Engineer: An arginine on a target loop sits among acidic side chains from our binder. What are these proteins?

Analyst: The target is an Actinomycetes protein of the glyoxalase/bleomycin resistance protein/dioxygenase superfamily, and the binder is a two-helix minibinder of 73 residues. Every structure and outcome here comes from computation, with nothing measured.

Engineer: The target sequence is: MPRLDGRNHINLTVVDLDRSTEFYQAVFEMVVVNDVTPPESGFRFRTLVHPGSFASVVLGRAEPPGDPAVPDRFDERRPGLHHLAYHVPERGDLDDWAAHLDGLGVPHSGVTTSRHEAGSQIWLRDPDHIWLEFYWVNRDFFVDRLRQVWRRERRRTGA

The starting binder is: GVEEAVDRLSADFMARIRRIIDEEARELRALIDAAGGDEEEEARIFRETMAKYERIFEGAVIEFKDQEWRIRQ

A model of the two together, with the target as the first chain:
């Protein structure tokens, strides 16, 4: 089986490159590391990275830009991307994210927690209405059960 | 209503969790038996099987929490 190492990026088509850059810099503390218009691509691309997590986002704007008098925005009901999600390591990180978004005046869902406390999330929109999510999975909800099965089967085998 | 739909979603989720646990137990037993008492092979089997099922559970949780949130909007 061919290997992956988990490294990835996503390219987002945006209407206004500077507006989206300001948003991703303010919300994610990303830094711009590249800004190019490759020949024959039809796009200008600006690459942003989060230094601490190695997450990256590429913002692409049509080149030449589309007509600003024709509104266009993301619609999750069209075939393609539904949302982009960022995992956080601890449940309390979501409280910190909610406070951060509040300080920026960025609307969001608040922190919601599923039944069984299986997971929690915040939902928000970027400037082009792209759905963004911060989420946490309660691994203790399931990992303890998996470990109990493991211990049981090891005892049966003498392992 | 909303609560009725979430009740059904929750019951289906918990049933799925029980099936996944049962599948893990069966797979683990079969692989350990096939290892024939080789302790290093058994340790490798446990590590790989646990990692596999942890990812399966994470996927199930992500799906459940997303669907519940959507129902409640």
């Amino acid at each position: 089986m061919p290997r992956l190492d988990g490294r990835n990026h996503i390219n987002l088509t945006v209407v206004d490159l500077d507006r989206s850059t300001e948003f991703y810099q303010a919300v994610f503390e990303m830094v711009v590391v590249n800004d190019v218009t490759p020949p024959e691509s039809g796009f200008r691309f600006r690459t942003l990275v989060h230094p601490g997590s190695f997450a990256s986002v590429v913002l692409g704007r049509a080149e030449p830009p589309g007509d600003p008098a024709v509104p266009d925005r993301f619609d999750e009901r069209r075939p393609g991307l539904h949302h982009l999600a960022y995992h956080v390591p601890e449940r309390g990180d979501l409280d910190d994210w909610a406070a951060h978004l509040d300080g920026l005046g960025v609307p969001h869902s608040g922190v919601t927690t599923s039944r069984h406390e299986a997971g929690s999330q915040i939902w928000l929109r970027d400037p082009d209405h792209i759905w963004l999510e911060f989420y946490w999975v309660n691994r203790d909800f399931f990992v303890d059960r998996l470990r109990q099965v493991w211990r049981r089967e090891r005892r049966r085998t003498g392992a | 209503g909303v609560e009725e739909a979430v009740d059904r979603l929750s019951a289906d989720f918990m049933a799925r969790i029980r099936r996944i646990i049962d599948e893990e137990a069966r797979e683990l037993r079969a692989l350990i038996d096939a290892a024939g008492g080789d302790e290093e092979e058994e340790a490798r089997i446990f590590r790989e099987t646990m990692a596999k099922y942890e990812r399966i559970f994470e996927g199930a949780v992500i799906e459940f929490k997303d669907q519940e949130w959507r129902i409640r909007q």

If the binder carried Asp7 to Leu, Arg29 to Tyr, Phe46 to Ile and Trp69 to Tyr, would binding get stronger?

Analyst: No, it is predicted to weaken greatly. Originally, binder Asp7 and Arg29 form salt bridges with target Arg115 and Glu153, Phe46 rests on target Trp150, and Trp69 lies against target Thr112, Gln121, Trp123 and Trp131. Tyrosine may cover that broad patch less well, but the variant cannot be placed reliably.

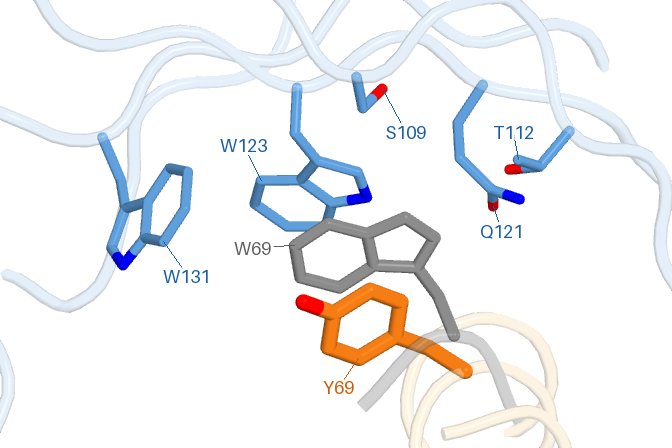
Trp69 to Tyr is overlaid on the earlier pose near target Gln121, Trp123 and Trp131, with the old side chain gray, the new orange and the target blue. Here and below, any dashes link polar atoms that lie close in one sampled model; some don't hold up in repeat predictions, and the text doesn't count them.

Engineer: Is the starting binder improved by Ile21 to Glu, Arg29 to Gln and Phe46 to Glu?

Analyst: It appears not; predicted binding worsens sharply. The original residues meet target Arg145, Glu153 and Trp150, respectively. This design may have too little other hydrophobic contact along that target helix to spare Ile21 and Phe46, though no dependable pose shows it.

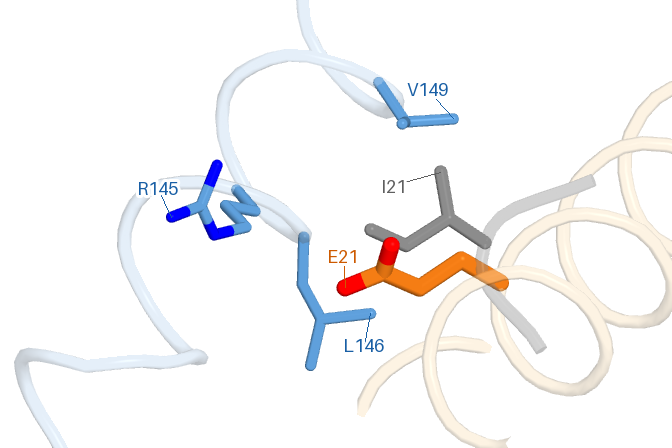
Ile21 to Glu is overlaid on the earlier pose beside target Arg145, Leu146 and Val149.

Engineer: Is the variant with Glu24 to Asp, Arg47 to Tyr, Glu54 to Leu and Arg72 to Val an improvement over the best design so far?

Analyst: No, it is a large predicted setback, with uncertain placement. Binder Glu24 normally touches target Val149, while Glu54 pairs with target Arg139. Leucine cannot form that salt bridge, which may contribute.

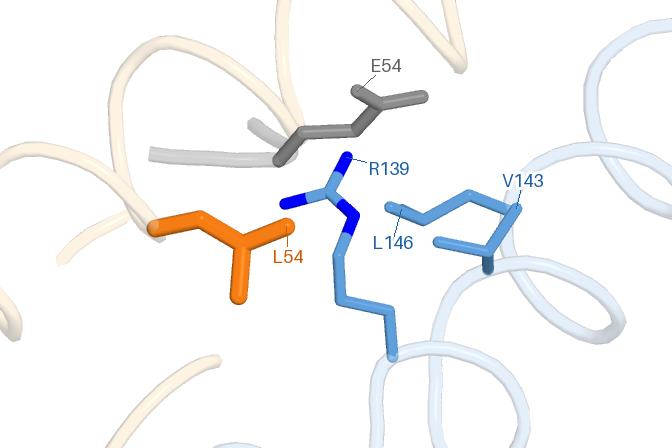
Glu54 to Leu is overlaid on the earlier pose near target Arg139, Val143 and Leu146.

Engineer: Would Asp7 to Pro, Ser10 to Asp and Arg29 to Phe strengthen binding?

Analyst: No, modelled binding falls steeply, and no clear arrangement emerges. The edits remove the charges that pair with target Arg115 and Glu153 and replace the serine that hydrogen-bonds to target His116. Proline may also distort the binder's first helix.

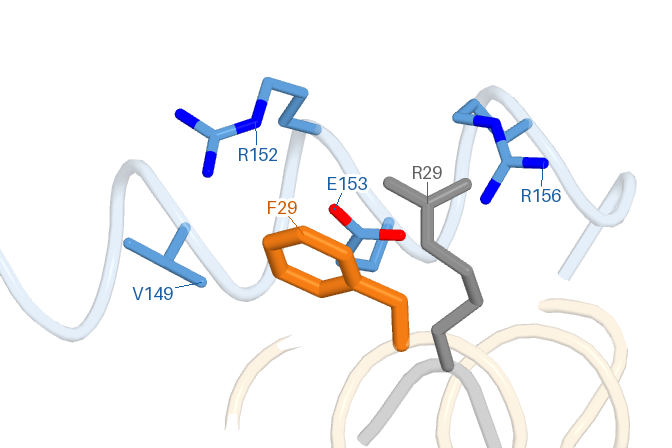
Arg29 to Phe is overlaid on the earlier pose near target Glu153 and Arg156.

Engineer: Is the binder improved by Ala25 to Leu, Leu28 to Glu and Glu58 to Gln?

Analyst: It appears not; the prediction is far worse, with no trustworthy pose. Binder Leu28 normally sits against target Trp150 and Glu153, where glutamate would plausibly bring poorer packing and repulsion. Binder position 58 also loses its charge opposite target Arg139.

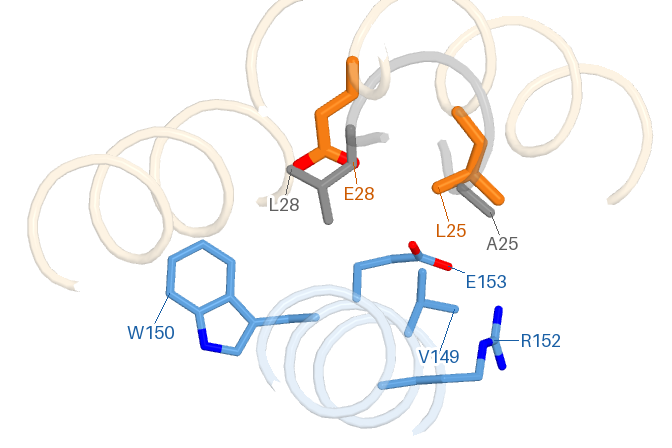
Leu28 to Glu and Ala25 to Leu are overlaid on the earlier pose near target Val149, Trp150 and Glu153.

Engineer: Do Ile21 to Asn, Arg29 to Gln, Phe46 to Tyr and Phe64 to Gln improve on the best design so far?

Analyst: No, they are a big step backward in the prediction. Binder Phe64 ordinarily covers target Ser114, Arg115 and His116. Losing that ring while making binder positions 21 and 46 more polar may loosen both ends of the interface, but the new contacts are unresolved.

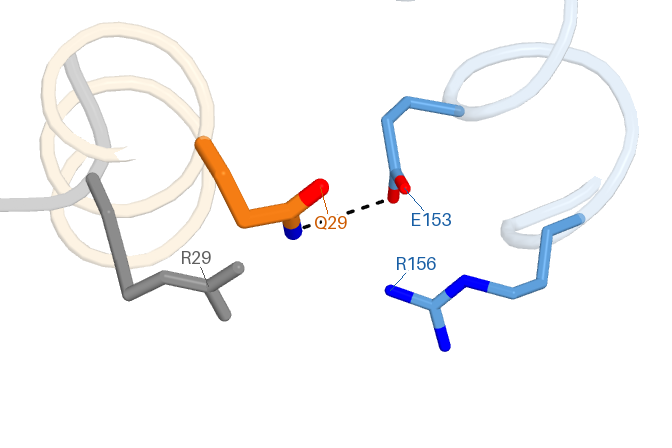
Arg29 to Gln is shown with target Glu153 and Arg156.

Engineer: If the binder carried Val6 to Phe, Asp7 to Glu, Glu24 to Ala and Glu68 to His, would binding get stronger?

Analyst: No, it is expected to stay about the same. Binder Phe6 still leans on target Arg115, and His68 keeps the hydrogen bond to that arginine's backbone. Glu7 only grazes it, while Ala24 meets target Leu146 instead of Val149. Gains and losses may cancel, and the starting design stays.

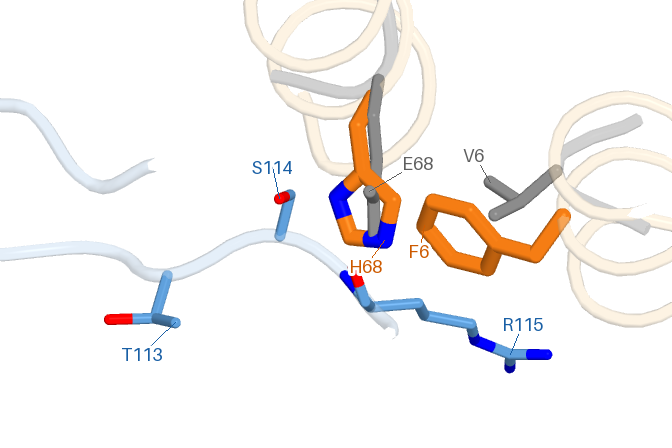
Glu68 to His and Val6 to Phe are shown with target Thr113, Ser114 and Arg115.

Engineer: Is the binder improved by Glu24 to Phe, Met50 to Phe and Ala60 to Val?

Analyst: It appears so; predicted binding strengthens. Binder Phe24 keeps target Val149 and adds Leu146, while Phe50 keeps target Leu146 and Arg147 and adds Val143. Val60 has no consistent target partner. The rings probably suit this hydrophobic helix face, although no edit is tested alone. All three carry forward.

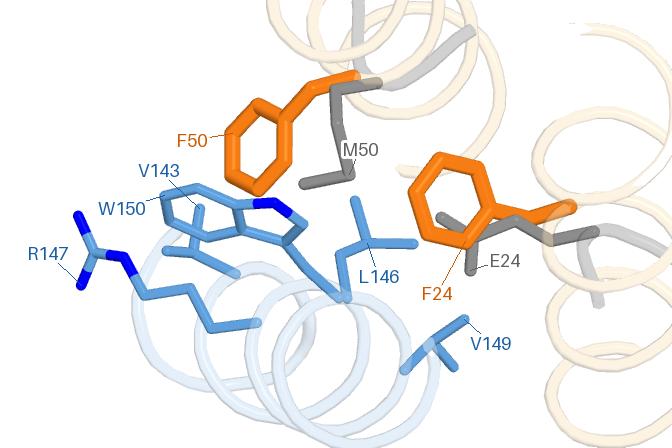
Met50 to Phe and Glu24 to Phe are shown with target Val143, Leu146, Arg147 and Val149.

Engineer: Is a variant adding Phe46 to Val, Phe64 to Glu, Lys65 to Asn and Trp69 to Ala an improvement over that design?

Analyst: No, it is predicted to be worse. Binder Val46 still reaches target Trp150, but Glu64 and Ala69 retain little of the old rings' packing. Asn65 keeps a hydrogen bond to target Gln121 while losing lysine's salt bridge with Glu133 and its contact with Gly119 and Tyr135. Any of these losses could matter.

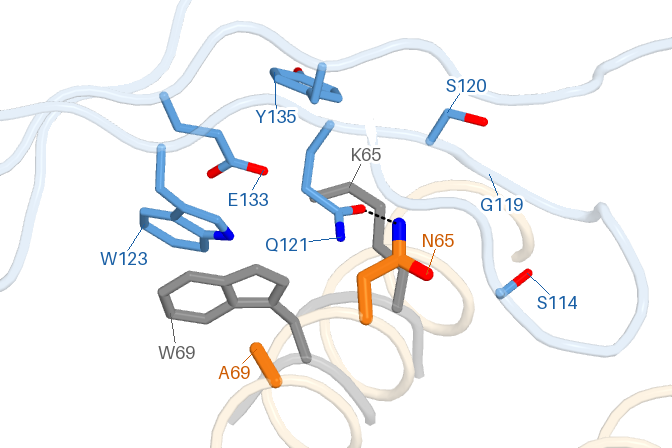
Lys65 to Asn and Trp69 to Ala are shown with target Gln121, Trp123, Glu133 and Tyr135.

Engineer: Would Glu54 to Leu, Glu58 to Leu, Glu68 to Ile and Arg70 to Glu make binding stronger?

Analyst: No, computed binding is much weaker, and the pose is uncertain. Binder Glu54 and Glu58 both pair with target Arg139, so leucines may leave its charge uncompensated. Replacing Glu68 could also cost the hydrogen bond to target Arg115's backbone.

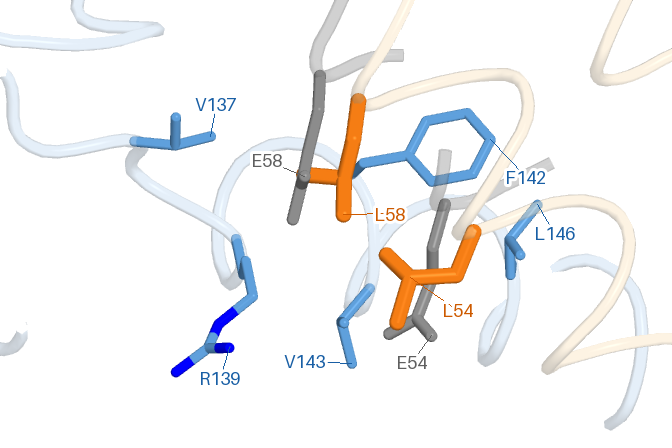
Glu54 to Leu and Glu58 to Leu are shown with target Arg139, Phe142 and Val143.

Engineer: Is the binder improved by Glu3 to Met, Asp7 to Leu, Leu28 to Ile and Phe57 to Asp?

Analyst: It appears not; modelled binding worsens greatly, with no settled placement. Target Arg115 loses its acidic partners, and a charge replaces the binder ring lying against target Phe142 and Leu146. Both look costly, obscuring the subtler edit beside target Trp150.

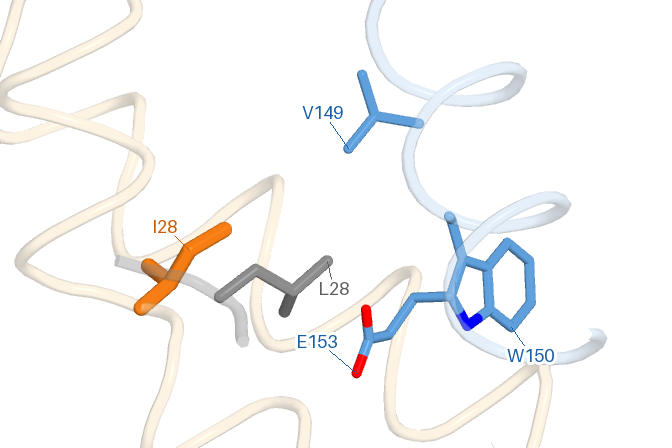
Leu28 to Ile is overlaid on the earlier pose near target Val149, Trp150 and Glu153.

Engineer: Does the variant with Ser10 to Tyr, Phe46 to Met, Glu58 to Lys and Ile62 to Trp beat the best design so far?

Analyst: No, it falls far behind in the prediction and has no reliable pose. Binder Lys58 would put a positive charge where glutamate pairs with target Arg139. Tyr10 might crowd target His116, as might Trp62 at target Tyr135 and Val137.

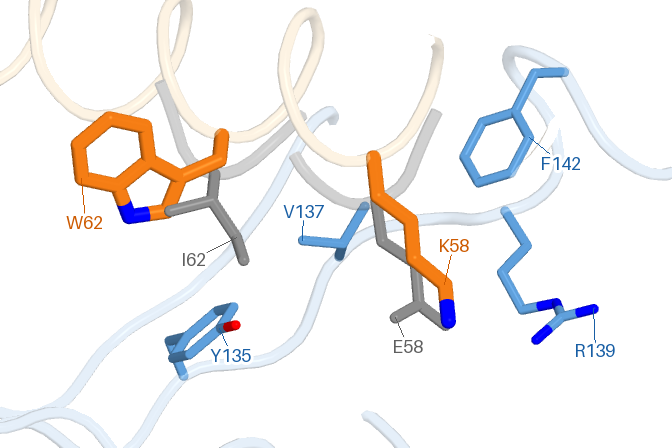
Glu58 to Lys and Ile62 to Trp are shown with target Tyr135, Val137, Arg139 and Phe142.

Engineer: With Phe13 to Ile, Arg29 to Glu, Ile62 to Val and Trp69 to Leu, would binding get stronger?

Analyst: No, it is expected to weaken severely. Binder side chains shrink opposite target Phe141, Tyr135 and Trp123, and Glu29 would face the like charge of target Glu153. Poorer packing and repulsion are plausible, but the geometry is too uncertain to tell.

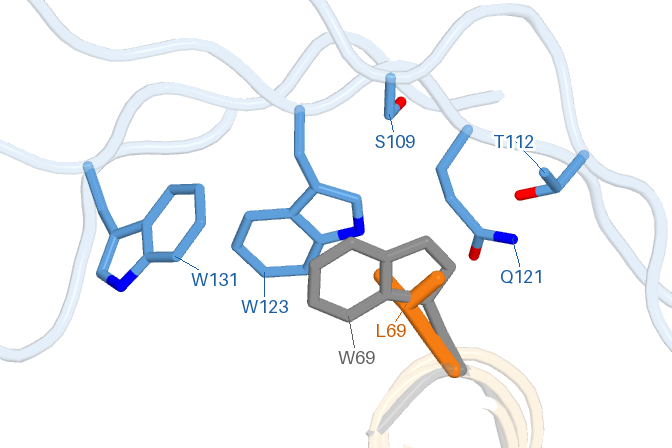
Trp69 to Leu is overlaid on the earlier pose near target Gln121, Trp123 and Trp131.

Engineer: Is the binder improved by Glu3 to Trp, Glu54 to Phe and Ile62 to Met?

Analyst: It appears not; predicted binding worsens. Binder Trp3 only brushes target Arg115, and Met62 keeps target Tyr135 but loses Val137. Phe54 contacts target Arg139, Phe142 and Val143 without the old salt bridge. Bulk seems a poor substitute for charge pairing here.

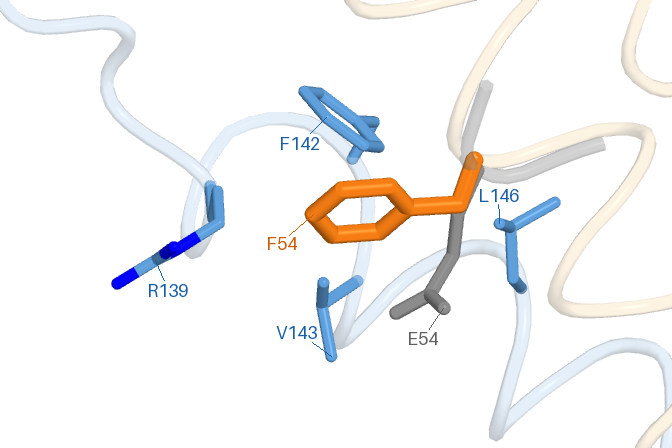
Glu54 to Phe is shown with target Arg139, Phe142, Val143 and Leu146.

Engineer: Are Arg29 to Tyr, Ile32 to Trp and Glu68 to Gln an improvement over the best design so far?

Analyst: No, they bring a large computed loss. Binder Arg29's salt bridge with target Glu153 goes, a bulky ring replaces the lightly touching Ile32, and position 68 loses its charge near target Arg115. Without a credible pose, the contacts do not identify a cause.

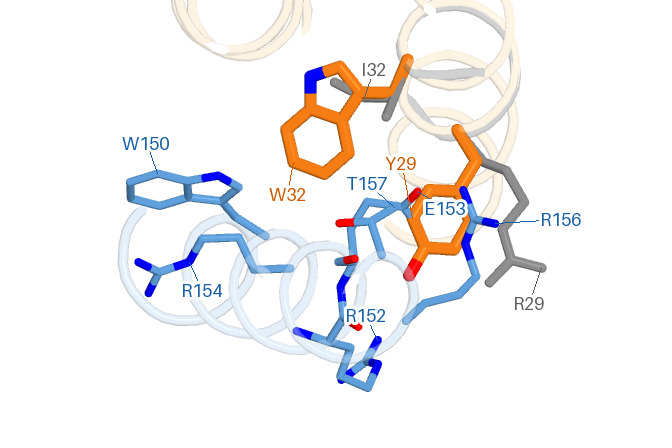
Arg29 to Tyr and Ile32 to Trp are overlaid on the earlier pose near target Trp150, Glu153 and Arg156.

Engineer: If the binder carried Ile21 to Glu, Arg29 to Gln, Ile45 to Val and Phe46 to Glu, would binding get stronger?

Analyst: Yes, it is predicted to strengthen, and all four edits carry forward. Binder Glu21 keeps isoleucine's contact with target Arg145, adds a salt bridge to it and reaches Val149. Gln29 trades target Glu153 for Trp150. Glu46 largely leaves that tryptophan, but binder Phe24 now meets it.

Three of these edits fare very badly in the second step. Phe24 and Phe50 may now supply enough packing to make Phe46 dispensable. However, Val45 and Val60 also differ, and could act indirectly despite lacking steady target contacts.

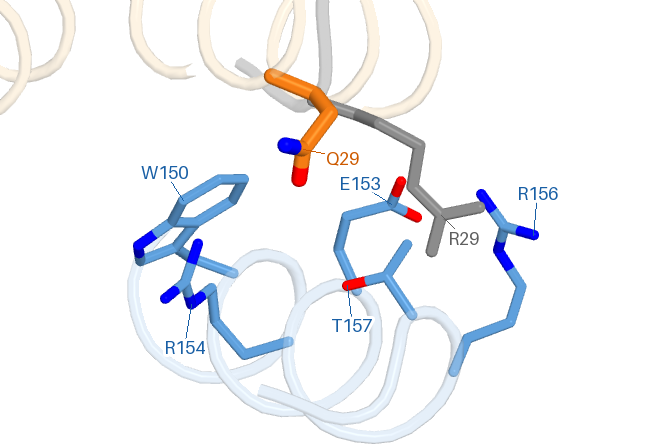
Arg29 to Gln is shown with target Trp150, Glu153 and Arg156.

Engineer: Is this new binder improved by Gln29 to Ile, Glu68 to Trp and Arg72 to Glu?

Analyst: It appears not; modelled binding drops sharply. Binder Ile29 adds contact with target Glu153, and Glu72 removes a like charge near target Arg115. Yet Trp68 spreads over that loop without the backbone hydrogen bond, and binder Glu3 loses its salt bridge. Those polar losses may outweigh the extra packing.

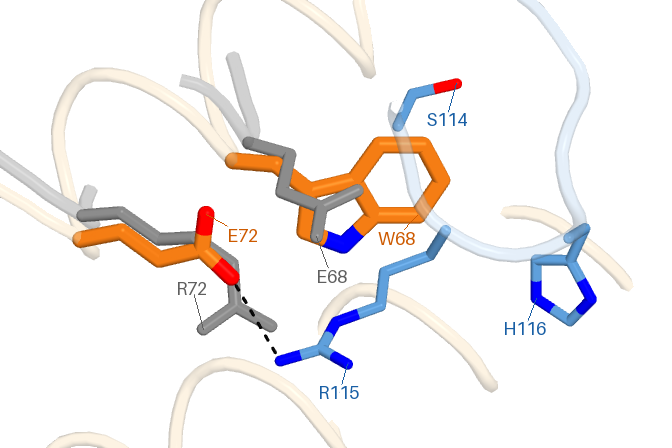
Glu68 to Trp and Arg72 to Glu are shown with target Ser114, Arg115 and His116.

Engineer: Is the variant with Glu21 to Ser, Gln29 to Phe, Phe64 to Tyr and Lys65 to Glu better than the best design so far?

Analyst: No, it is a major predicted setback. Binder Ser21 swaps the salt bridge to target Arg145 for a hydrogen bond, Tyr64 retains only target His116, and Glu65 loses target Gln121, Glu133 and Tyr135. Phe29's added reach toward target Thr157 and Ala159 apparently cannot compensate.

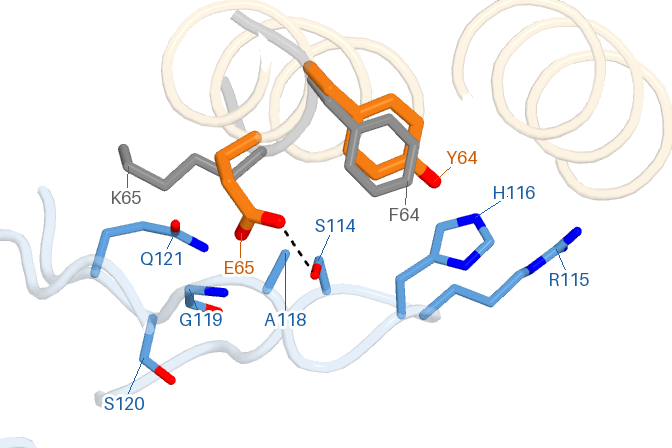
Lys65 to Glu and Phe64 to Tyr are shown with target Ser114, His116, Gly119 and Gln121.

Engineer: Would Ser10 to Lys, Phe57 to Tyr and Glu68 to Arg strengthen binding?

Analyst: No, it is computed to weaken greatly. Binder Tyr57 keeps its packing and adds target Arg145. But Lys10 and Arg68 lose the hydrogen bonds to target His116 and Arg115, and binder Glu3, Val6 and Asp7 lose their hold on that arginine. The added positive charges probably repel it.

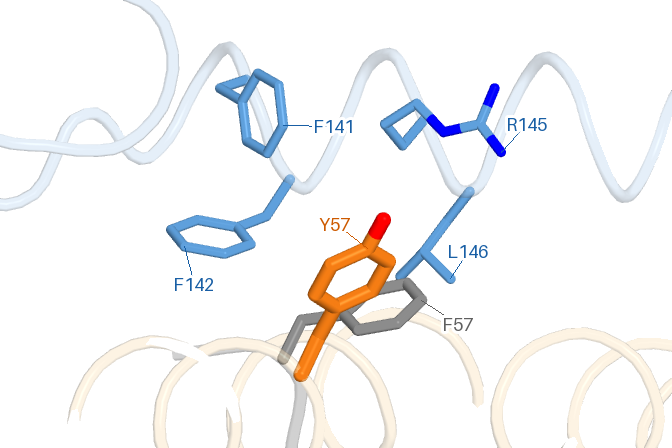
Phe57 to Tyr is shown with target Phe141, Phe142, Arg145 and Leu146.

Engineer: Which design is best overall?

Analyst: It combines Glu24 to Phe, Met50 to Phe and Ala60 to Val with Ile21 to Glu, Arg29 to Gln, Ile45 to Val and Phe46 to Glu. Its interface is modelled confidently, and its predicted binding is far better than the starting design's.

Its sequence is: GVEEAVDRLSADFMARIRRIEDEFARELQALIDAAGGDEEEEARVERETFAKYERIFEGVVIEFKDQEWRIRQ

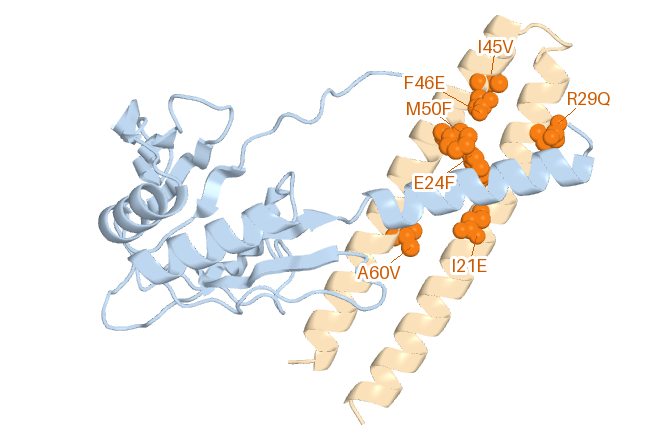
The final complex shows the target in pale blue and the binder in pale orange, with changed side chains as orange spheres.

Engineer: What does this target want from a binder?

Analyst: Because the edits come in groups, each preference is an inference. Against target Leu146, Val149 and Trp150, the predictions favor hydrophobic cover from binder Phe24, Leu28, Phe50 and Phe57. Alongside it, they favor Glu54 opposite target Arg139 and, once that cover is present, Glu21 opposite target Arg145.

At the target's Arg115 and His116 loop, they favor acids at binder positions 3 and 7, a small hydrogen-bonding serine at 10, phenylalanine at 64 and a residue at 68 that preserves the backbone hydrogen bond. On the target's strands, they favor binder Ile62 against Tyr135, Lys65 against Glu133, and Trp69 against Trp123 and Trp131.

They disfavor adding positive charge near target Arg115 or Arg139, trading those arginines' salt bridges for bulk, shrinking binder Trp69, and putting acids at binder positions 28 or 57.